Binder variants against aspartyl-tRNA amidotransferase

The target was aspartyl-tRNA amidotransferase, represented by this sequence: MALKEQIYKDMVDAMKAKDTFRKNILSMVRSSILQVEKDTGKVLDDDGVIDVISREIKQRKEVLPEYEKGGRQDLVDKANREIEIMLEYMPQQLSDDEIDEIVRGVIDEIGASNKNDIGKVMSKVMPLVKGKADGNKVKTIVSQHLQ

The starting minibinder had this sequence: HIPSEEERRELRAQINVLDDILDIAKAIIQEYLAQNGDEQDEQILRLEALQETVIDMINELRARM

Nothing was measured in the laboratory; all structures and effects on binding were computed predictions.

Mutant 1. N36G — predicted effect: strongly unfavorable for binding. In the starting design, N36 sat in the loop between the binder's two helices and hydrogen-bonded to target N24. Glycine has no side chain to offer and makes a loop more flexible, and either property may have mattered. The mutant could not be placed reliably on the target, so the start remained the best design so far.

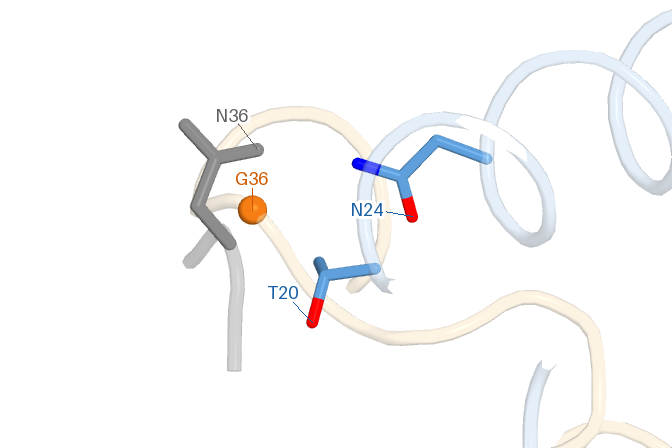
N36G laid onto the earlier design's pose, with the old side chain in gray, the new residue in orange, and target T20 and N24 in blue. Here and below, any dashes link polar atoms that lie close in one sampled model; some don't hold up in repeat predictions, and the text doesn't count them.

Mutant 2. The edit modeled here was L45M, and it appeared to impair binding. L45, on binder helix 2, had packed against target Y8 and M15. Methionine is also hydrophobic, but it is unbranched and more flexible, so this spot may have suited the shape of leucine in particular. No dependable pose emerged to check that idea, and the edit was dropped.

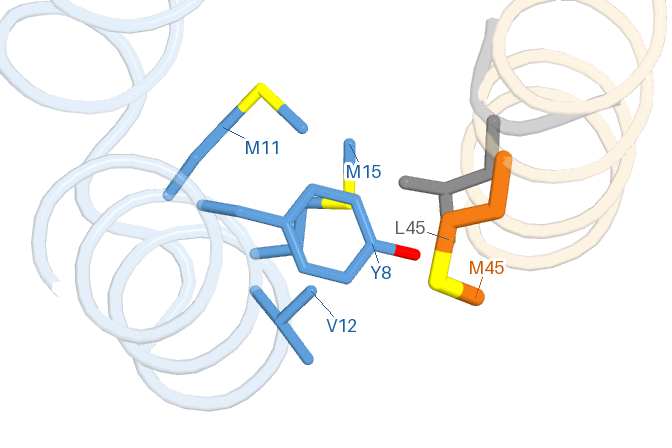
L45M beside target Y8, M11, V12 and M15.

Mutant 3. Following N59E, predicted binding to the target was reduced. N59 lay toward the end of binder helix 2, resting against target G41. Glutamate added length and a negative charge, but its contacts could not be assigned with confidence, and the old contact did not explain the decline. N59 was kept.

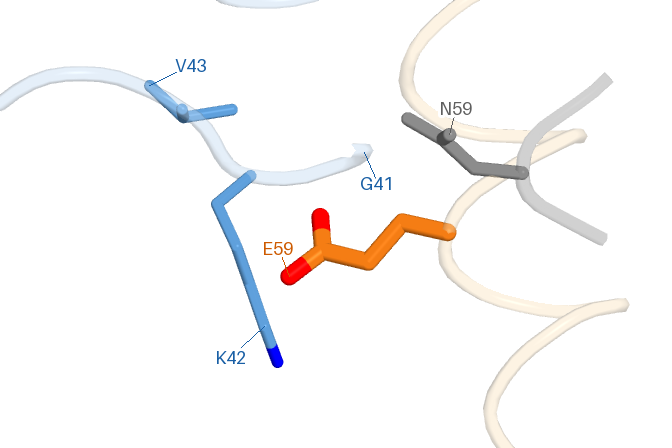
N59E near target G41, K42 and V43.

Mutant 4. What happened to predicted binding with D41L was that it went down sharply. D41, early in binder helix 2, had packed against target M15 and K23 and formed a salt bridge with that lysine. Leucine can lie against a methionine but cannot pair with a positive charge, so the missing salt bridge was a likely cause. The mutant's placement was uncertain, and the start was retained.

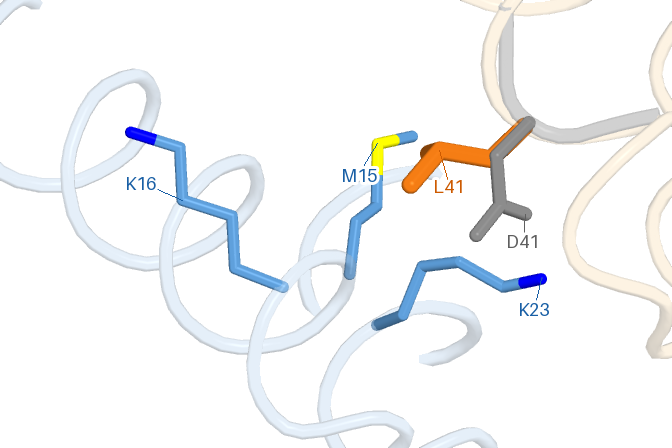
D41L laid onto the earlier design's pose, with target M15, K16 and K23.

Mutant 5. L45Q — predicted effect: strongly unfavorable for binding. The edit put a polar amide where binder L45 had met target Y8 and M15, and no trustworthy complex resulted. Burying an amide is costly unless new hydrogen bonds replace those it made with water. That could explain why glutamine fared so poorly, while the nonpolar methionine had carried a smaller penalty. Leucine stayed.

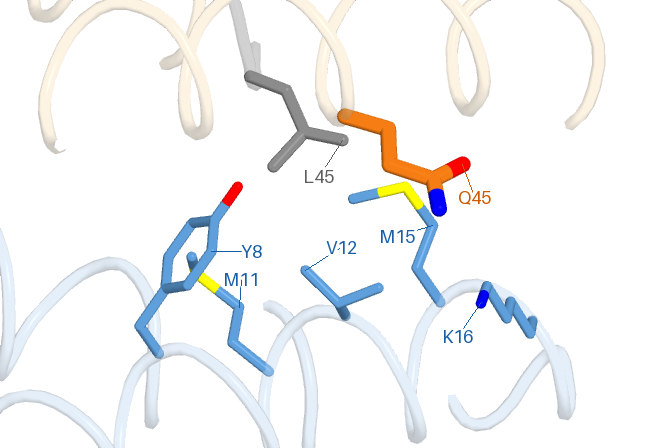
L45Q with target Y8, M11, V12, M15 and K16.

Mutant 6. In this case N36Q was modeled, and it appeared to enhance binding. Binder N36 had hydrogen-bonded to target N24, whereas Q36 hydrogen-bonded to target T20 and packed against it. Glutamine carries the same amide on a longer stem, which probably let it reach the new partner. Nearby, binder L33 gained packing against target K23 but lost its packing and backbone hydrogen bond with target N24, and binder G37 lost its backbone hydrogen bond to target K23. Despite those losses, this became the best design so far, and N36Q was carried forward.

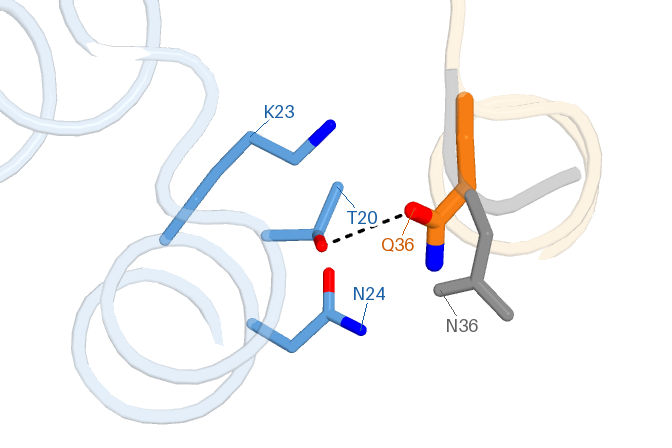
N36Q with target T20, K23 and N24, the old binder laid onto the new pose.

Mutant 7. Following E48Y, computed binding was greatly reduced. In the best design so far, E48 on binder helix 2 formed a salt bridge with target R30. Tyrosine replaced the charge with an aromatic ring tipped by a hydroxyl. Some part of that larger side chain may have been hard to accommodate, but without a reliable pose the cause stayed open. The edit was set aside.

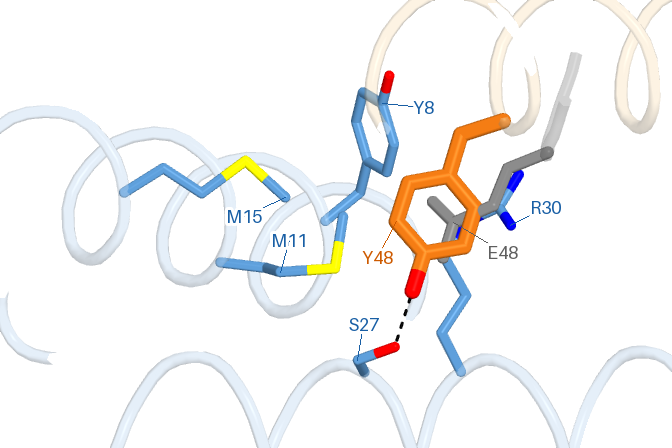
E48Y among target Y8, M11, M15, S27 and R30.

Mutant 8. With Q36R, predicted binding went down. Binder Q36 had both touched and hydrogen-bonded to target T20, while the arginine mutant had no well-defined position on the target. Arginine is longer and positively charged, which may have been awkward so close to target K23. Glutamine remained in the loop.

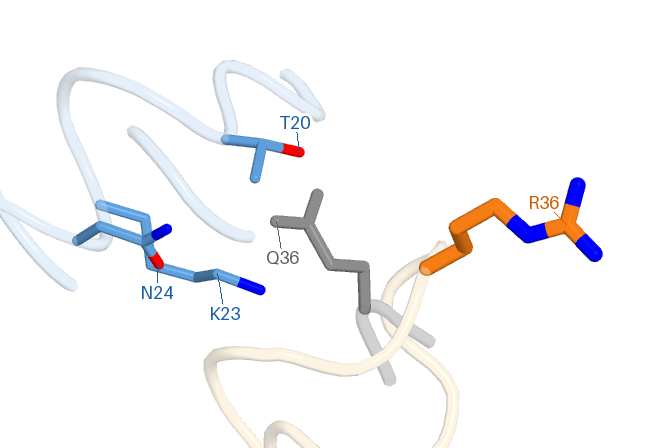
Q36R near target T20, K23 and N24.

Mutant 9. L33K — computed effect: strongly unfavorable for binding. L33, on binder helix 1, had been nestled against target K23 and S27. A lysine there would bring a positive charge close to the target's own lysine and give up the compact nonpolar surface of leucine. That explanation was only an inference, since the complex could not be modeled with confidence. L33 was retained.

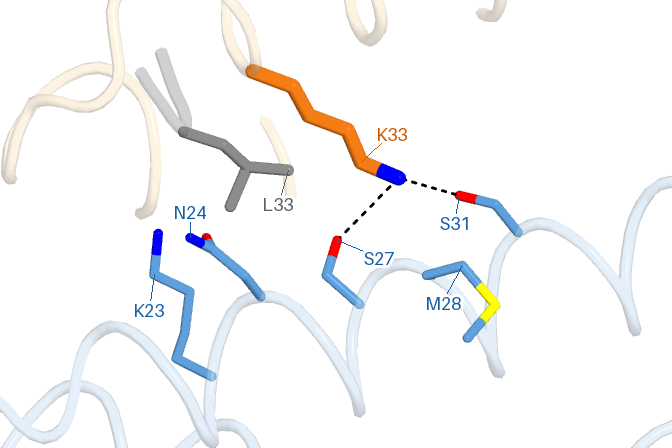
L33K with target K23, N24, S27, M28 and S31.

Mutant 10. The edit modeled next was R62H, and it appeared to leave binding essentially unaffected. R62, near the end of binder helix 2, had hydrogen-bonded to the backbone of target K38. The shorter histidine made no persistent contact with the target, which suggested that this hydrogen bond was dispensable. With no clear gain, the best design so far kept R62.

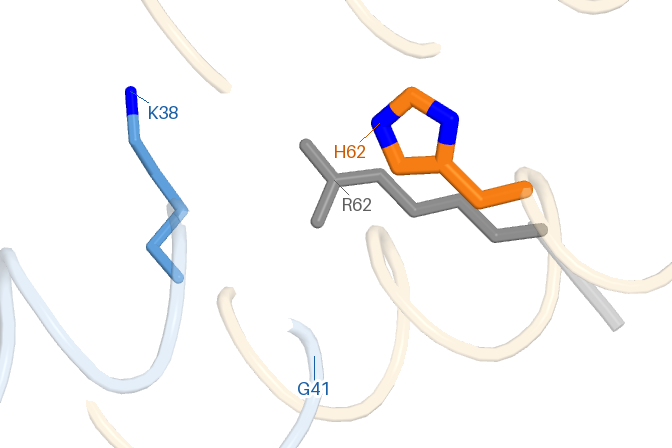
R62H beside target K38 and G41.

Mutant 11. Following I2P, predicted binding was about the same. This position lay in a loop at the binder's N-terminus, where neither isoleucine nor proline held a lasting contact with the target. Proline restricts the backbone and often disrupts the middle of a helix, but a chain end presumably had room for it. The edit was not carried forward.

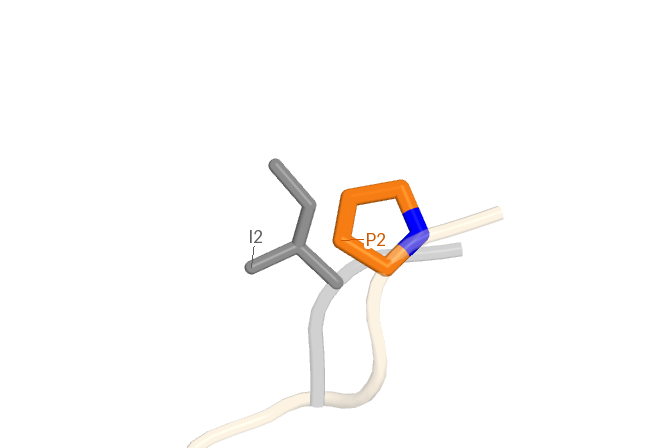
I2P, with no target residue close enough to be drawn.

Mutant 12. What happened with R62N was that predicted binding fell. The hydrogen bond from binder R62 to the backbone of target K38 disappeared, and asparagine formed no stable contact in its place. Histidine had lost the same bond without a clear penalty, so the contacts did not explain the difference. One possibility was asparagine's weak tendency to form helices. Arginine stayed.

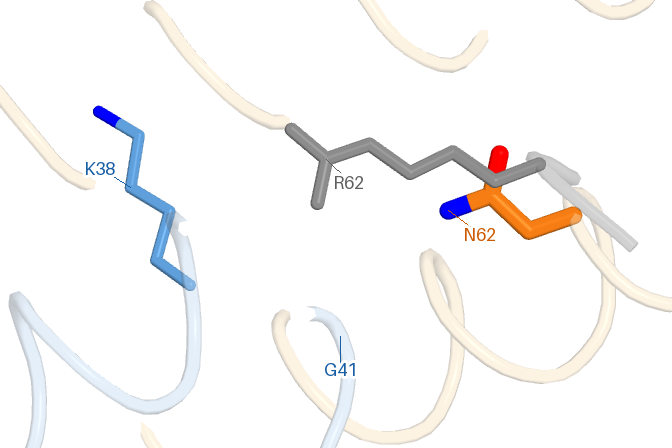
R62N near target K38 and G41.

Mutant 13. D41L, now in the design carrying Q36 — predicted effect: strongly unfavorable for binding. Binder D41 had still packed against target M15 and formed a salt bridge with target K23, and leucine again left the complex poorly defined. The same result with either residue at position 36 strengthened the inference that a negative charge was valuable here. D41 was kept.

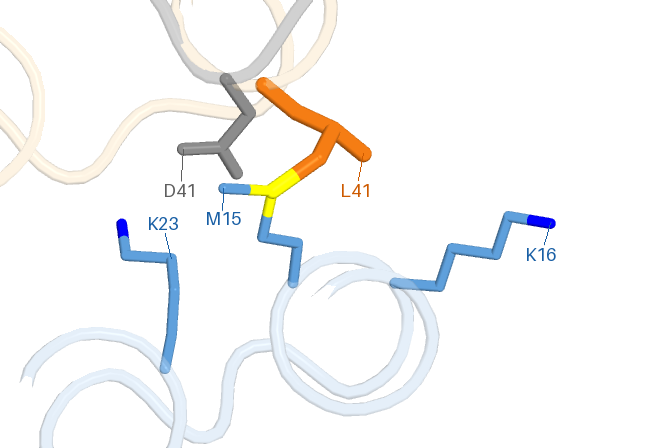
D41L with target M15, K16 and K23.

Mutant 14. When R62D was modeled, it appeared to impair binding severely. Binder R62 had reached the backbone of target K38, but no convincing pose was found with aspartate. This short, acidic residue is a poor helix former, and negative charge is generally unfavorable near a helix's C-terminus. Together those properties might explain why it did worse than histidine or asparagine. The edit was discarded.

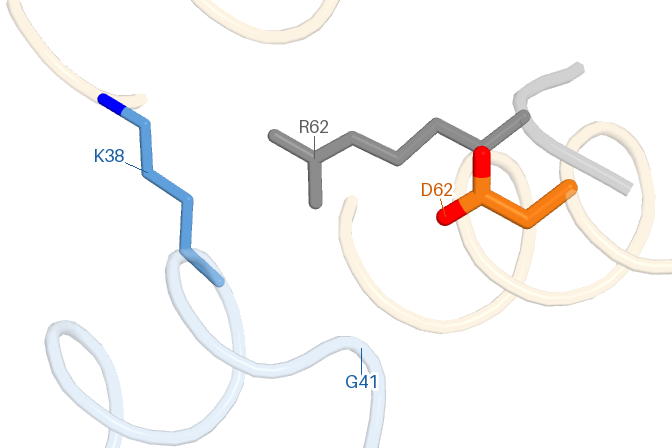
R62D alongside target K38 and G41.

Mutant 15. Following E48F, predicted binding was enhanced. The salt bridge from binder E48 to target R30 gave way to broad packing of F48 against target M11, S27, R30, S31 and L34. Elsewhere, binder D23 gained a salt bridge with target K38, binder K26 gained a hydrogen bond to target Q35, and binder L33 recovered its backbone hydrogen bond to target N24. Meanwhile, L33 stopped packing against target K23, and binder Q36 lost its hydrogen bond and packing with target T20. Tyrosine differs from phenylalanine only by a hydroxyl, so the contrast with E48Y suggested that the site welcomed a ring but lacked room or a partner for that polar tip. E48F joined N36Q in the best design so far.

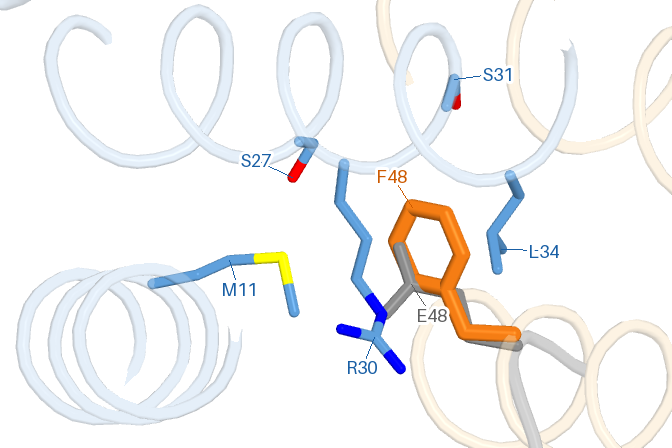
E48F among target M11, S27, R30, S31 and L34.

Mutant 16. With L22F, predicted binding went up. L22, on binder helix 1, had packed only against target K38, whereas F22 also reached target L34 and Q35. Binder I58 gained packing against target K38, while binder D23 lost its salt bridge to that lysine. The larger ring probably covered more nonpolar surface, including the hydrocarbon stems of glutamine and lysine. L22F was added to the best design so far.

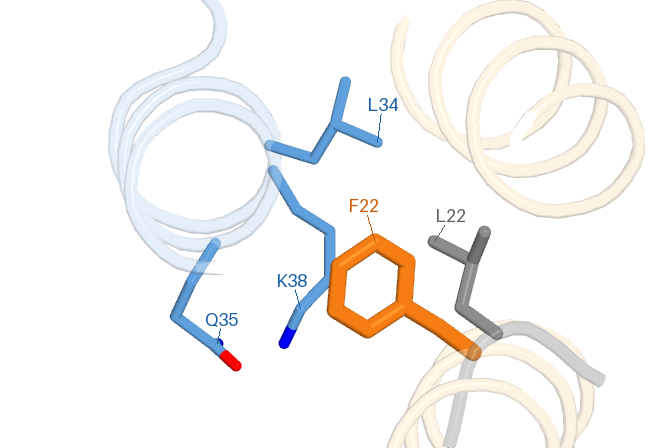
L22F beside target L34, Q35 and K38.

Mutant 17. Q36M — predicted effect: roughly neutral for binding. By this stage binder Q36 only grazed target T20 and N24, and methionine did the same. The hydrogen bond to T20 had already gone with E48F, which may be why a nonpolar side chain of similar size could stand in for the amide. Q36 was retained.

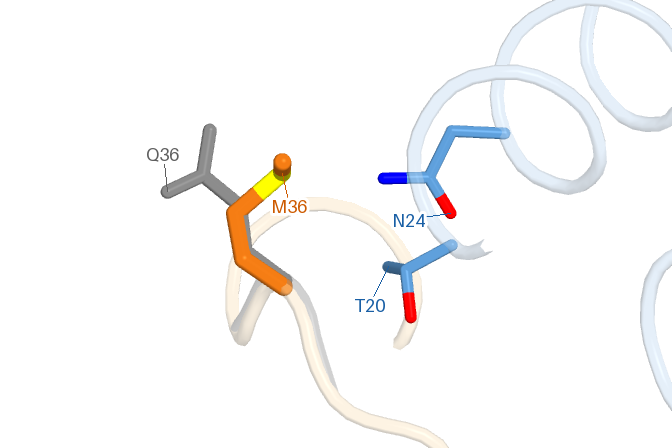
Q36M near target T20 and N24.

The best design overall was L22F+N36Q+E48F, predicted to bind far better than the start, with a confidently modeled interface. Its sequence was: HIPSEEERRELRAQINVLDDIFDIAKAIIQEYLAQQGDEQDEQILRLFALQETVIDMINELRARM

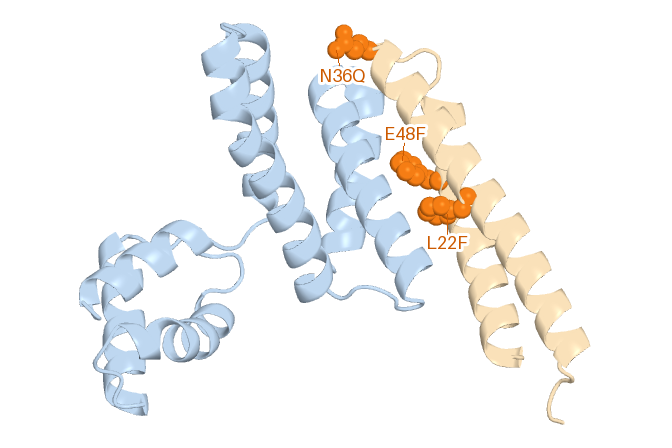
The whole final complex, with the target in pale blue, the binder in pale orange, and the side chains changed by L22F+N36Q+E48F as orange spheres.

Against this target, the predictions favored broad nonpolar packing from both binder helices. Phenylalanine suited binder position 48, against target M11, S27, R30, S31 and L34, and position 22, against target L34, Q35 and K38. Leucine was preferred over the alternatives tried at position 45, facing target Y8 and M15, and at position 33, facing target N24 and S27. Binder I44, Q51, I55 and I58 extended this packing, although they were never varied.

Around that packing, the predictions favored an acidic side chain at binder position 41, paired with target K23. Binder D19, D38 and E52 formed further salt bridges with target K38, K18 and R30, respectively, but their importance went untested. At loop position 36, glutamine was favored over asparagine, and methionine did about as well once both phenylalanines were present. Position 62 accepted arginine or histidine.

The binder residues that the predictions most strongly disfavored were lysine at 33, glycine at 36, leucine at 41, glutamine at 45, tyrosine at 48 and aspartate at 62. Arginine at 36, methionine at 45, glutamate at 59 and asparagine at 62 carried smaller penalties. Overall, the models preferred closely fitting hydrophobic side chains, bordered by acidic ones facing the target's positive charges.